# Reading a minibinder interface through its substitutions

The target is a YCII-related domain-containing protein from Ralstonia.

Target sequence: MLYLILFTYRAPLDVLDRVLPAHRAHLQAHYASGHFLMSGPFFPREGGGILARGESREAIEAIVARDPFVVEQLVEARVIAWAPNRRLDEVPQAWLPEAAASTRTDEDAAARPLS

Starting minibinder: GVEFTPKQQDAWDDAVLYSEAVDDLEDLEGVFEFELRIVPDLSPEKRAAFEALRREQFAEVRRRQAERAAR

Co-folded model of the target and the binder:
């Protein structure tokens, strides 16, 4: 299970930019713990996203509640549980939270298309 | 030591967590500006504890940067 964390900005960009250093530190702490996989602003810059993994929606929501952007009420945050069932081969399987969703067996390999 | 209320303890814990995660002095200063802005009811002694943590973490980031430059 992955989680999409979506921010909609509720404050002017100059206010967000003053808090941005603390927000980046929050992101870095959760990159270091392995909860965050990638993040960035939307284009146009009206919000942003974080792709995350964790034990539960509740665990991810607790992390989001501590984000300086959320603490200072500069954004509306939404957490969406997302279970990717298809990936391009270049996307790391280690990003998938459940082994069963990405585990291949010899039976899967043997079920190749008929020639 | 200094005893924090629950909200003060949250700000302290976040200051430690976030300041340990960054290698950029600008971001590090931003962490402490944020925490000192949001934390309620700091006595002078509690504020001094946050400032001492700030000084320690700035020294640590400078040390790590110096170690990387010496490679």

All structures and outcomes here are computed predictions, not experimental measurements.

## Trial 1: Glu20Arg and Glu33Asp

Binder Glu20, on the first helix, and Glu33, on the second, have no consistent contact with the target. Are Glu20Arg and Glu33Asp deleterious to predicted binding?

No, the pair is advantageous, and this design becomes the template for subsequent trials. Neither new residue engages the target, and binder Asp10 loses its salt bridge to target Arg66, so the contacts do not explain the gain.

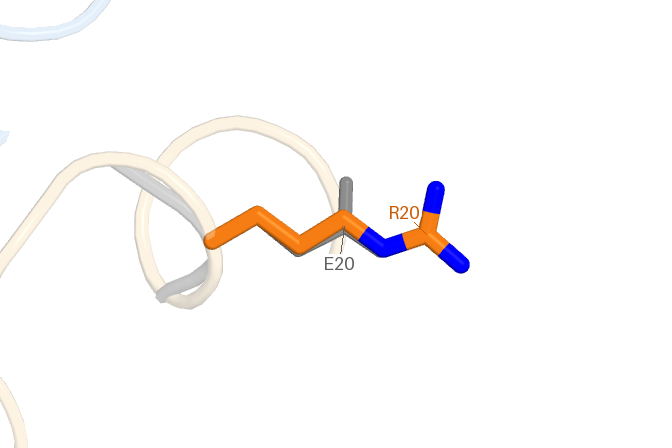
Glu20Arg, with no target residue near enough to draw; close-ups show old side chains in gray, new ones in orange and target residues in blue. In every panel, a dashed line is a polar contact in that particular model; the text counts only contacts that most of the models share.

## Trial 2: Arg37Lys

On the second helix, binder Arg37 forms a salt bridge with target Glu72 and sits near the similarly charged target Arg18. Does Arg37Lys reduce affinity?

Yes, predicted affinity falls sharply, and the binder has no reliable placement. Lysine keeps the positive charge, which suggests that arginine's reach or its broad hydrogen-bonding group matters here.

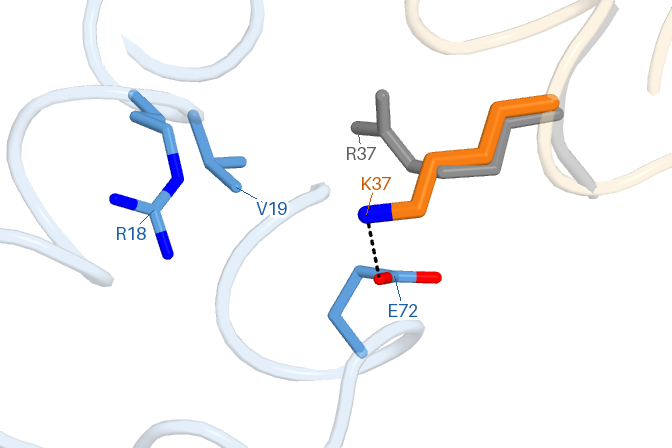
Arg37Lys beside target Arg18, Val19 and Glu72.

## Trial 3: Leu17Lys and Phe34Leu

Binder Leu17, on the first helix, rests against target Ala29. Binder Phe34, on the second, covers target Ala22, Pro68, Val71 and Glu72. True or false: Leu17Lys with Phe34Leu changes binding very little?

False; modelled binding deteriorates greatly, leaving no clear bound arrangement. A charge at a nonpolar contact could be responsible, as could losing the aromatic ring.

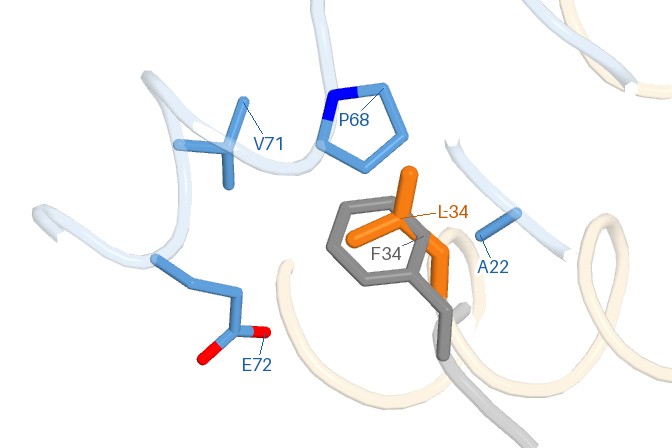
Phe34Leu among target Ala22, Pro68, Val71 and Glu72.

## Trial 4: Leu17Tyr and Ala21Lys

Binder Leu17 touches target Ala29, while binder Ala21, a helical turn along, meets target Gln28 and Ala29. Suppose Leu17Tyr and Ala21Lys were introduced: what would happen?

Binding is predicted to weaken severely, and the binder's position becomes uncertain. Both side chains grow, so either may crowd the target helix.

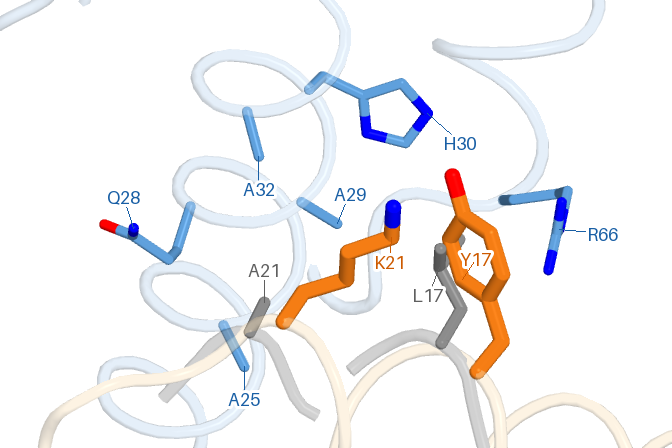
Ala21Lys and Leu17Tyr with target Ala25, Gln28, Ala29 and His30.

## Trial 5: Leu17Ala and Asp27Glu

On the second helix, binder Asp27 contacts target Pro21 and Arg24, forming a salt bridge with the latter. Binder Leu17 lies against target Ala29. So if I introduce Leu17Ala and Asp27Glu, does binding go down?

Yes, computed binding drops steeply. Binder Ala17 loses hold of the target, while Glu27 touches target Arg24 without the salt bridge. Alanine may be too short and glutamate too long, though their effects cannot be separated.

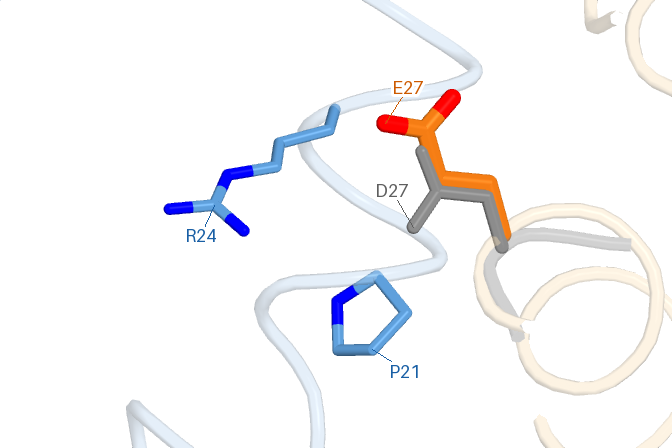
Asp27Glu next to target Pro21 and Arg24.

## Trial 6: Gly30Tyr and Phe34Lys

Binder Gly30, on the second helix, grazes target Pro21 and Ala22, and binder Phe34 covers the patch around target Pro68. Are Gly30Tyr and Phe34Lys deleterious to binding?

Yes, the prediction is much poorer, with no dependable docking. Tyrosine may not fit where glycine sits, and lysine brings charge to a largely nonpolar patch.

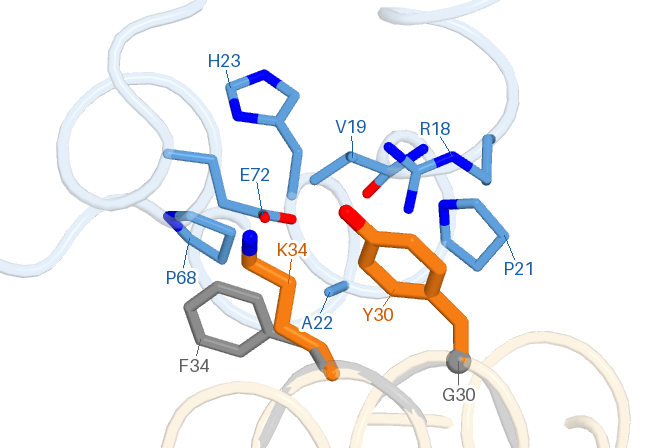
Phe34Lys and Gly30Tyr laid onto the template's pose, near target Pro21, Ala22, Pro68 and Glu72.

## Trial 7: Asp27Glu and Val31Leu

Binder Asp27 pairs with target Arg24, and binder Val31, one turn later, brushes target Ala22 and Ala25. Do Asp27Glu and Val31Leu reduce affinity?

Yes, expected affinity decreases greatly, and no convincing complex emerges. Each substitution preserves the chemistry but adds a carbon, hinting that space is tight along this face.

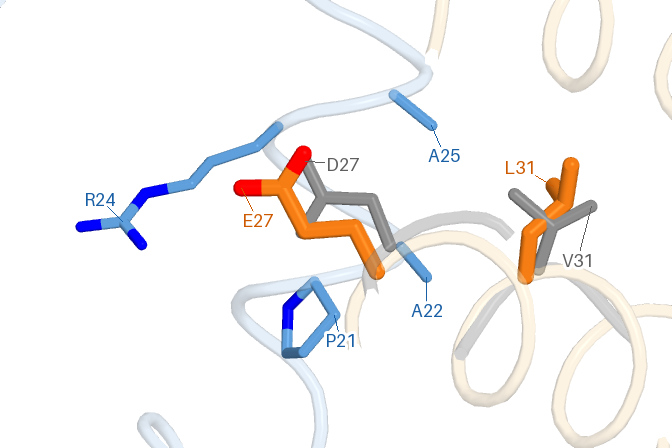
Asp27Glu and Val31Leu facing target Pro21, Ala22, Arg24 and Ala25.

## Trial 8: Val31Leu and Phe34Pro

Binder Val31 lightly contacts target Ala22 and Ala25, beside the patch covered by binder Phe34. True or false: Val31Leu with Phe34Pro leaves binding much like the template's?

False; predicted binding is far weaker, and the interface is unresolved. Proline removes the aromatic ring and may distort the helix, although leucine could also contribute.

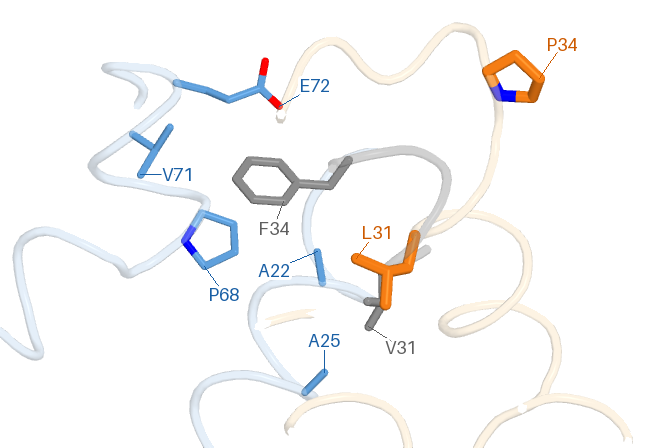
Phe34Pro and Val31Leu superimposed on the template's pose, with target Ala22, Ala25, Pro68, Val71 and Glu72.

## Trial 9: Ile38Val

Binder Ile38, at the end of the second helix, leans on target Val71 and Glu72. Suppose Ile38Val were introduced: what would happen to binding?

Little change is predicted, and the template keeps isoleucine. Valine reaches the same target residues, so the extra carbon appears dispensable.

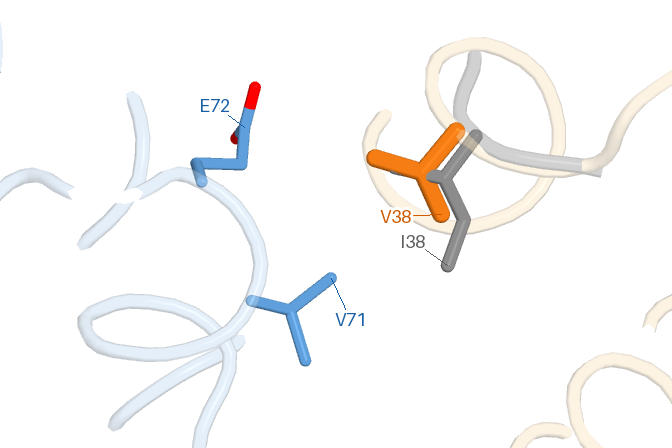
Ile38Val alongside target Val71 and Glu72.

## Trial 10: Tyr18Met and Asp27Tyr

On the first helix, binder Tyr18 nestles against target Ala25, His26 and Ala29, hydrogen bonding to that histidine and to the backbone of target Arg66. Binder Asp27 pairs with target Arg24. If I introduce Tyr18Met and Asp27Tyr, does binding go down?

Yes, modelled binding drops dramatically, with no trustworthy placement. Methionine cannot replace the hydroxyl's hydrogen bonds, and tyrosine cannot supply aspartate's charge; either loss could matter.

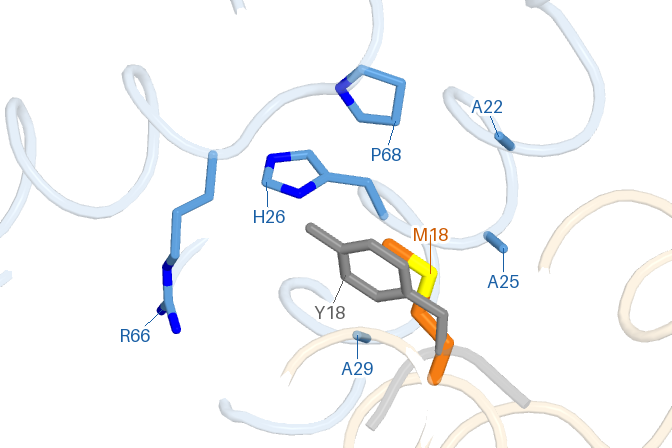
Tyr18Met amid target Ala25, His26, Ala29, Arg66 and Pro68.

## Trial 11: Val39Thr

Binder Val39 sits in a loop and has no lasting target contact. Is Val39Thr deleterious to binding?

No, it is predicted to be neutral, and the template stays unchanged. Threonine also stays clear of the target. The salt bridge from binder Asp10 to target Arg66 returns without an evident benefit.

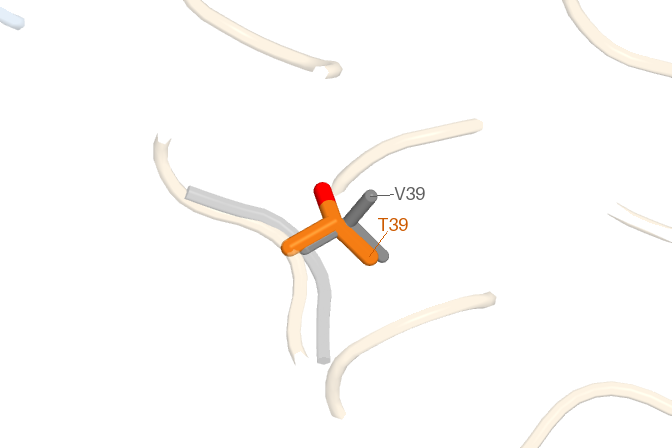
Val39Thr, with no target residue close enough to show.

## Trial 12: Glu26Asp and Phe34Thr

Binder Glu26, on the second helix, skims target Pro21 and Arg24, while binder Phe34 spans target Ala22, Pro68, Val71 and Glu72. Do Glu26Asp and Phe34Thr reduce affinity?

Yes, computed affinity falls a long way, and the binding geometry is uncertain. Small, polar threonine probably covers the patch poorly, and the shorter acid may add to the cost.

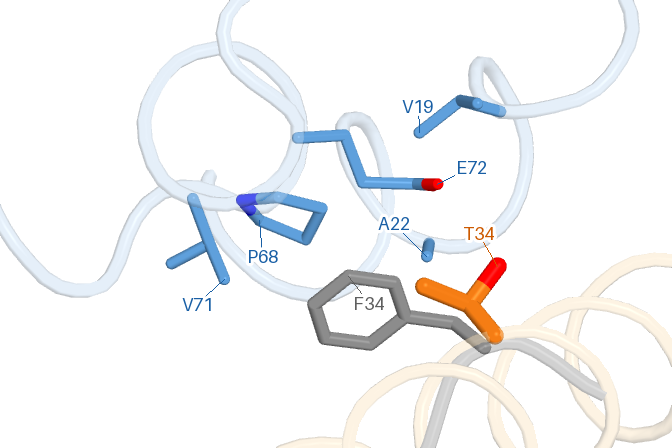
Phe34Thr with target Val19, Ala22, Pro68, Val71 and Glu72.

## Trial 13: Asp27Trp and Phe34Trp

Binder Asp27 holds target Arg24, and binder Phe34 occupies the patch by target Val71. True or false: Asp27Trp with Phe34Trp hardly alters binding?

False; predicted binding deteriorates badly, with no well-defined complex. Losing the acid could explain this, as could the bulk of either tryptophan.

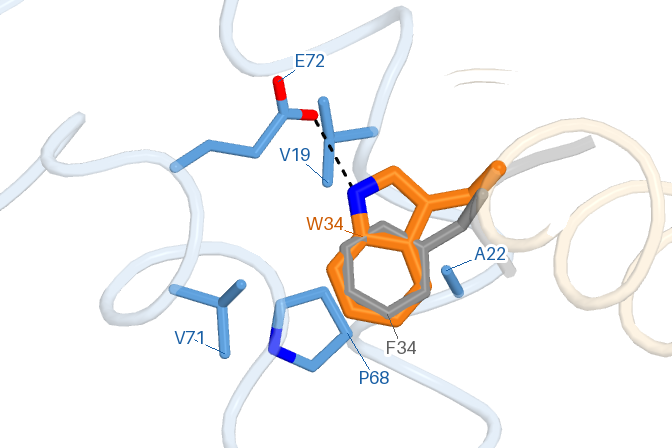
Phe34Trp near target Val19, Ala22, Pro68, Val71 and Glu72.

## Trial 14: Glu35Ala

Binder Glu35, on the second helix, has no regular partner on the target. Suppose Glu35Ala were introduced: how would binding respond?

It is predicted to improve, and Glu35Ala joins the template. Alanine makes no persistent contact itself, but binder Asp10 regains its salt bridge to target Arg66, binder Tyr18 meets target Pro68, and binder Arg37 settles against target Glu72. Alanine favors helices and may steady this one, an indirect effect that the contacts cannot confirm.

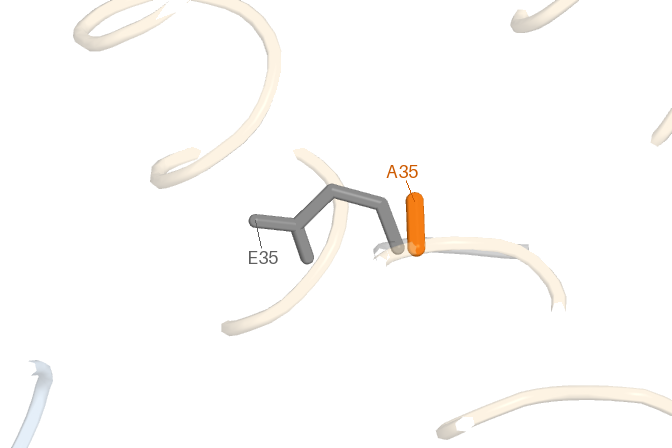
Glu35Ala, with no target residue within drawing distance.

## Trial 15: Asp27Tyr

In the new template, binder Glu26 and Asp27 both form salt bridges with target Arg24. So if I introduce Asp27Tyr alone, does binding go down?

Yes, modelled binding drops. Tyrosine lies against target Pro21 and Arg24, and binder Val22 gains contact with target Gln28, but both salt bridges disappear. The added packing apparently cannot replace the charge pairing.

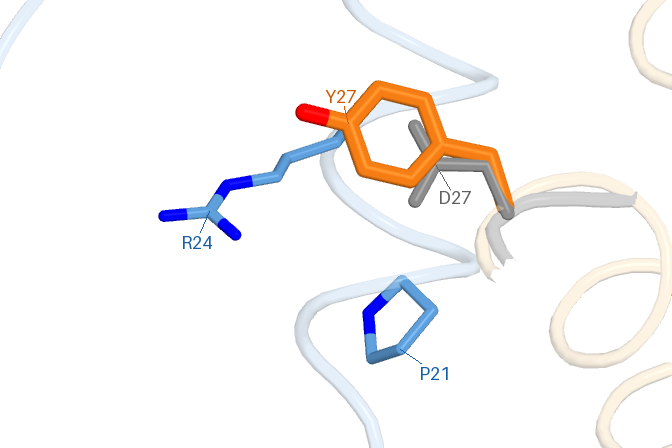
Asp27Tyr beside target Pro21 and Arg24.

## Trial 16: Glu26Asp and Phe34Ile

Binder Glu26 pairs with target Arg24, and binder Phe34 lies across the patch around target Pro68. Are Glu26Asp and Phe34Ile deleterious to predicted binding?

Yes, strongly so, and the binder cannot be placed with confidence. Aspartate may fall short of the arginine, while branched isoleucine may be a poor substitute for a flat ring.

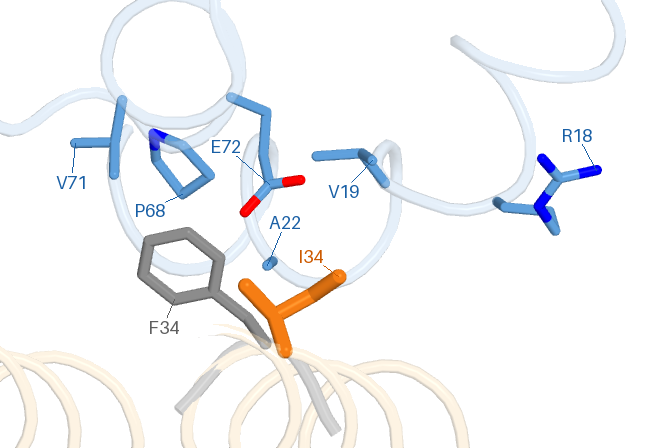
Phe34Ile among target Ala22, Pro68, Val71 and Glu72.

## Trial 17: Asp14Gln and Asp27Pro

Binder Asp14, on the first helix, forms a salt bridge with target Arg66, as binder Asp27 does with target Arg24. Do Asp14Gln and Asp27Pro reduce affinity?

Yes, expected affinity decreases sharply. Glutamine hydrogen bonds to the backbone of target Arg66, and proline touches target Ala25. Packing shifts elsewhere too, with binder Leu17 leaving target Ala29. The lost salt bridges are plausible causes, as is proline's strain on the helix.

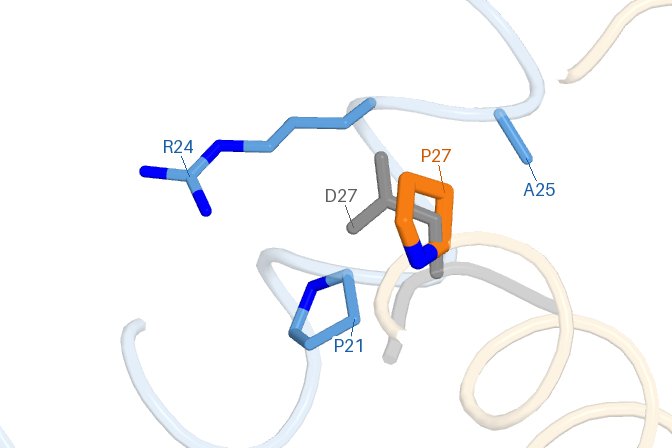
Asp27Pro with target Pro21, Arg24 and Ala25.

## Trial 18: Leu17Asn and Phe34Val

Binder Leu17 rests on target Ala29, and binder Phe34 on target Ala22, Pro68, Val71 and Glu72. True or false: Leu17Asn with Phe34Val changes binding very little?

False; computed binding deteriorates. Asparagine only grazes target Ala29 and His30, while valine keeps target Ala22 and Glu72 but misses Pro68 and Val71. New packing by binder Asp14, Tyr18 and Glu26 apparently does not make up for this. Why the loss is milder than in other trials replacing binder Phe34 is unclear.

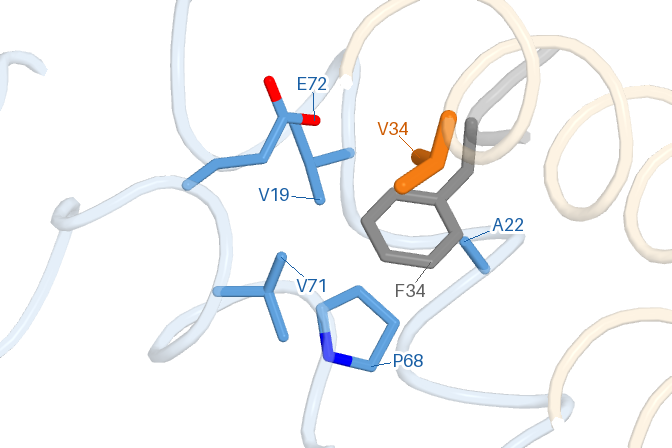
Phe34Val facing target Val19, Ala22, Pro68, Val71 and Glu72.

## Trial 19: Gln8Glu and Ile38Val

Binder Gln8, on the first helix, has no sustained target contact, and binder Ile38 now rests on target Val71 alone. Suppose Gln8Glu and Ile38Val were introduced: what would happen?

Binding is predicted to improve, and both enter the template. Glutamate finds no steady partner and valine merely brushes target Val71, so direct contacts do not account for the gain. Longer-range attraction to target Arg66 is possible, but Ile38Val was neutral on a different template, so Gln8Glu cannot take sole credit.

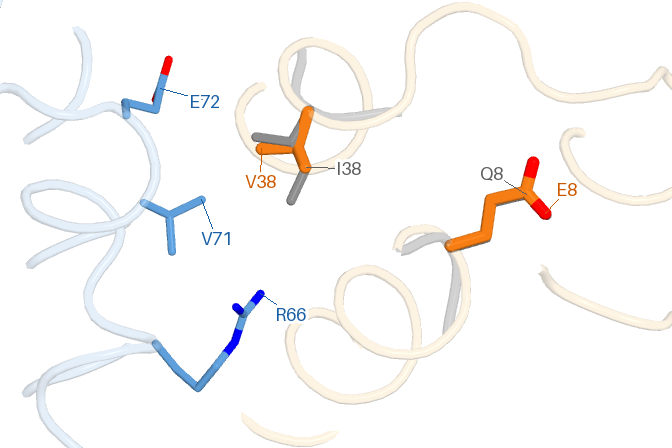
Ile38Val and Gln8Glu with target Arg66, Val71 and Glu72.

## What the predictions favor

The best design comes from trial 19 and carries Gln8Glu, Glu20Arg, Glu33Asp, Glu35Ala and Ile38Val. Its interface is confidently modelled, and its predicted binding is far better than the starting design's.

Final sequence: GVEFTPKEQDAWDDAVLYSRAVDDLEDLEGVFDFALRVVPDLSPEKRAAFEALRREQFAEVRRRQAERAAR

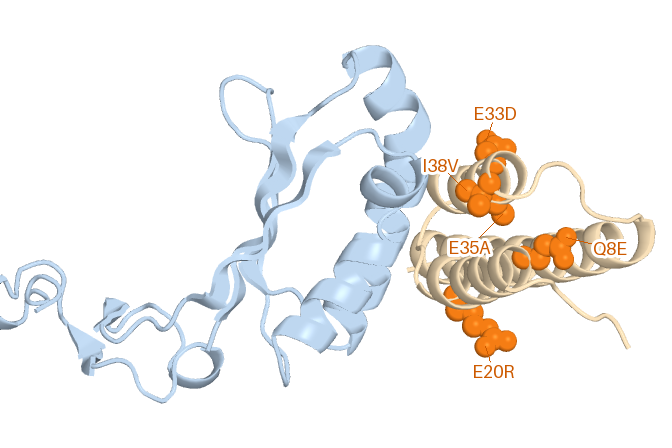
The final complex, with the target pale blue, the binder pale orange and side chains that differ from the start as orange spheres.

The predictions favor complementary charges around a closely fitted center. Binder Asp10 and Asp14 pair with target Arg66, binder Glu26 and Asp27 with target Arg24, and binder Arg37 with target Glu72. Single substitutions give the clearest support for an acid at position 27 and for arginine over lysine at 37.

In the center, binder Tyr18 supplies a ring for packing and a hydroxyl suited to target His26 and the Arg66 backbone. Binder Phe34 offers a flat, nonpolar face to target Ala22, Pro68, Val71 and Glu72. Nonpolar Leu17, small Ala21 and Val22 of the binder fit along target Ala25, Gln28 and Ala29. None of these central binder residues is changed alone, so their individual importance is inferred.

The predictions argue against adding bulk at close contacts, putting charge on nonpolar patches, placing proline in the second helix, or assuming that side chains of equal charge are interchangeable. Binder position 38 accepts isoleucine or valine, and every other retained substitution lies outside the direct contacts. The favored approach is to preserve the aromatic center and its salt bridges while varying the positions around them.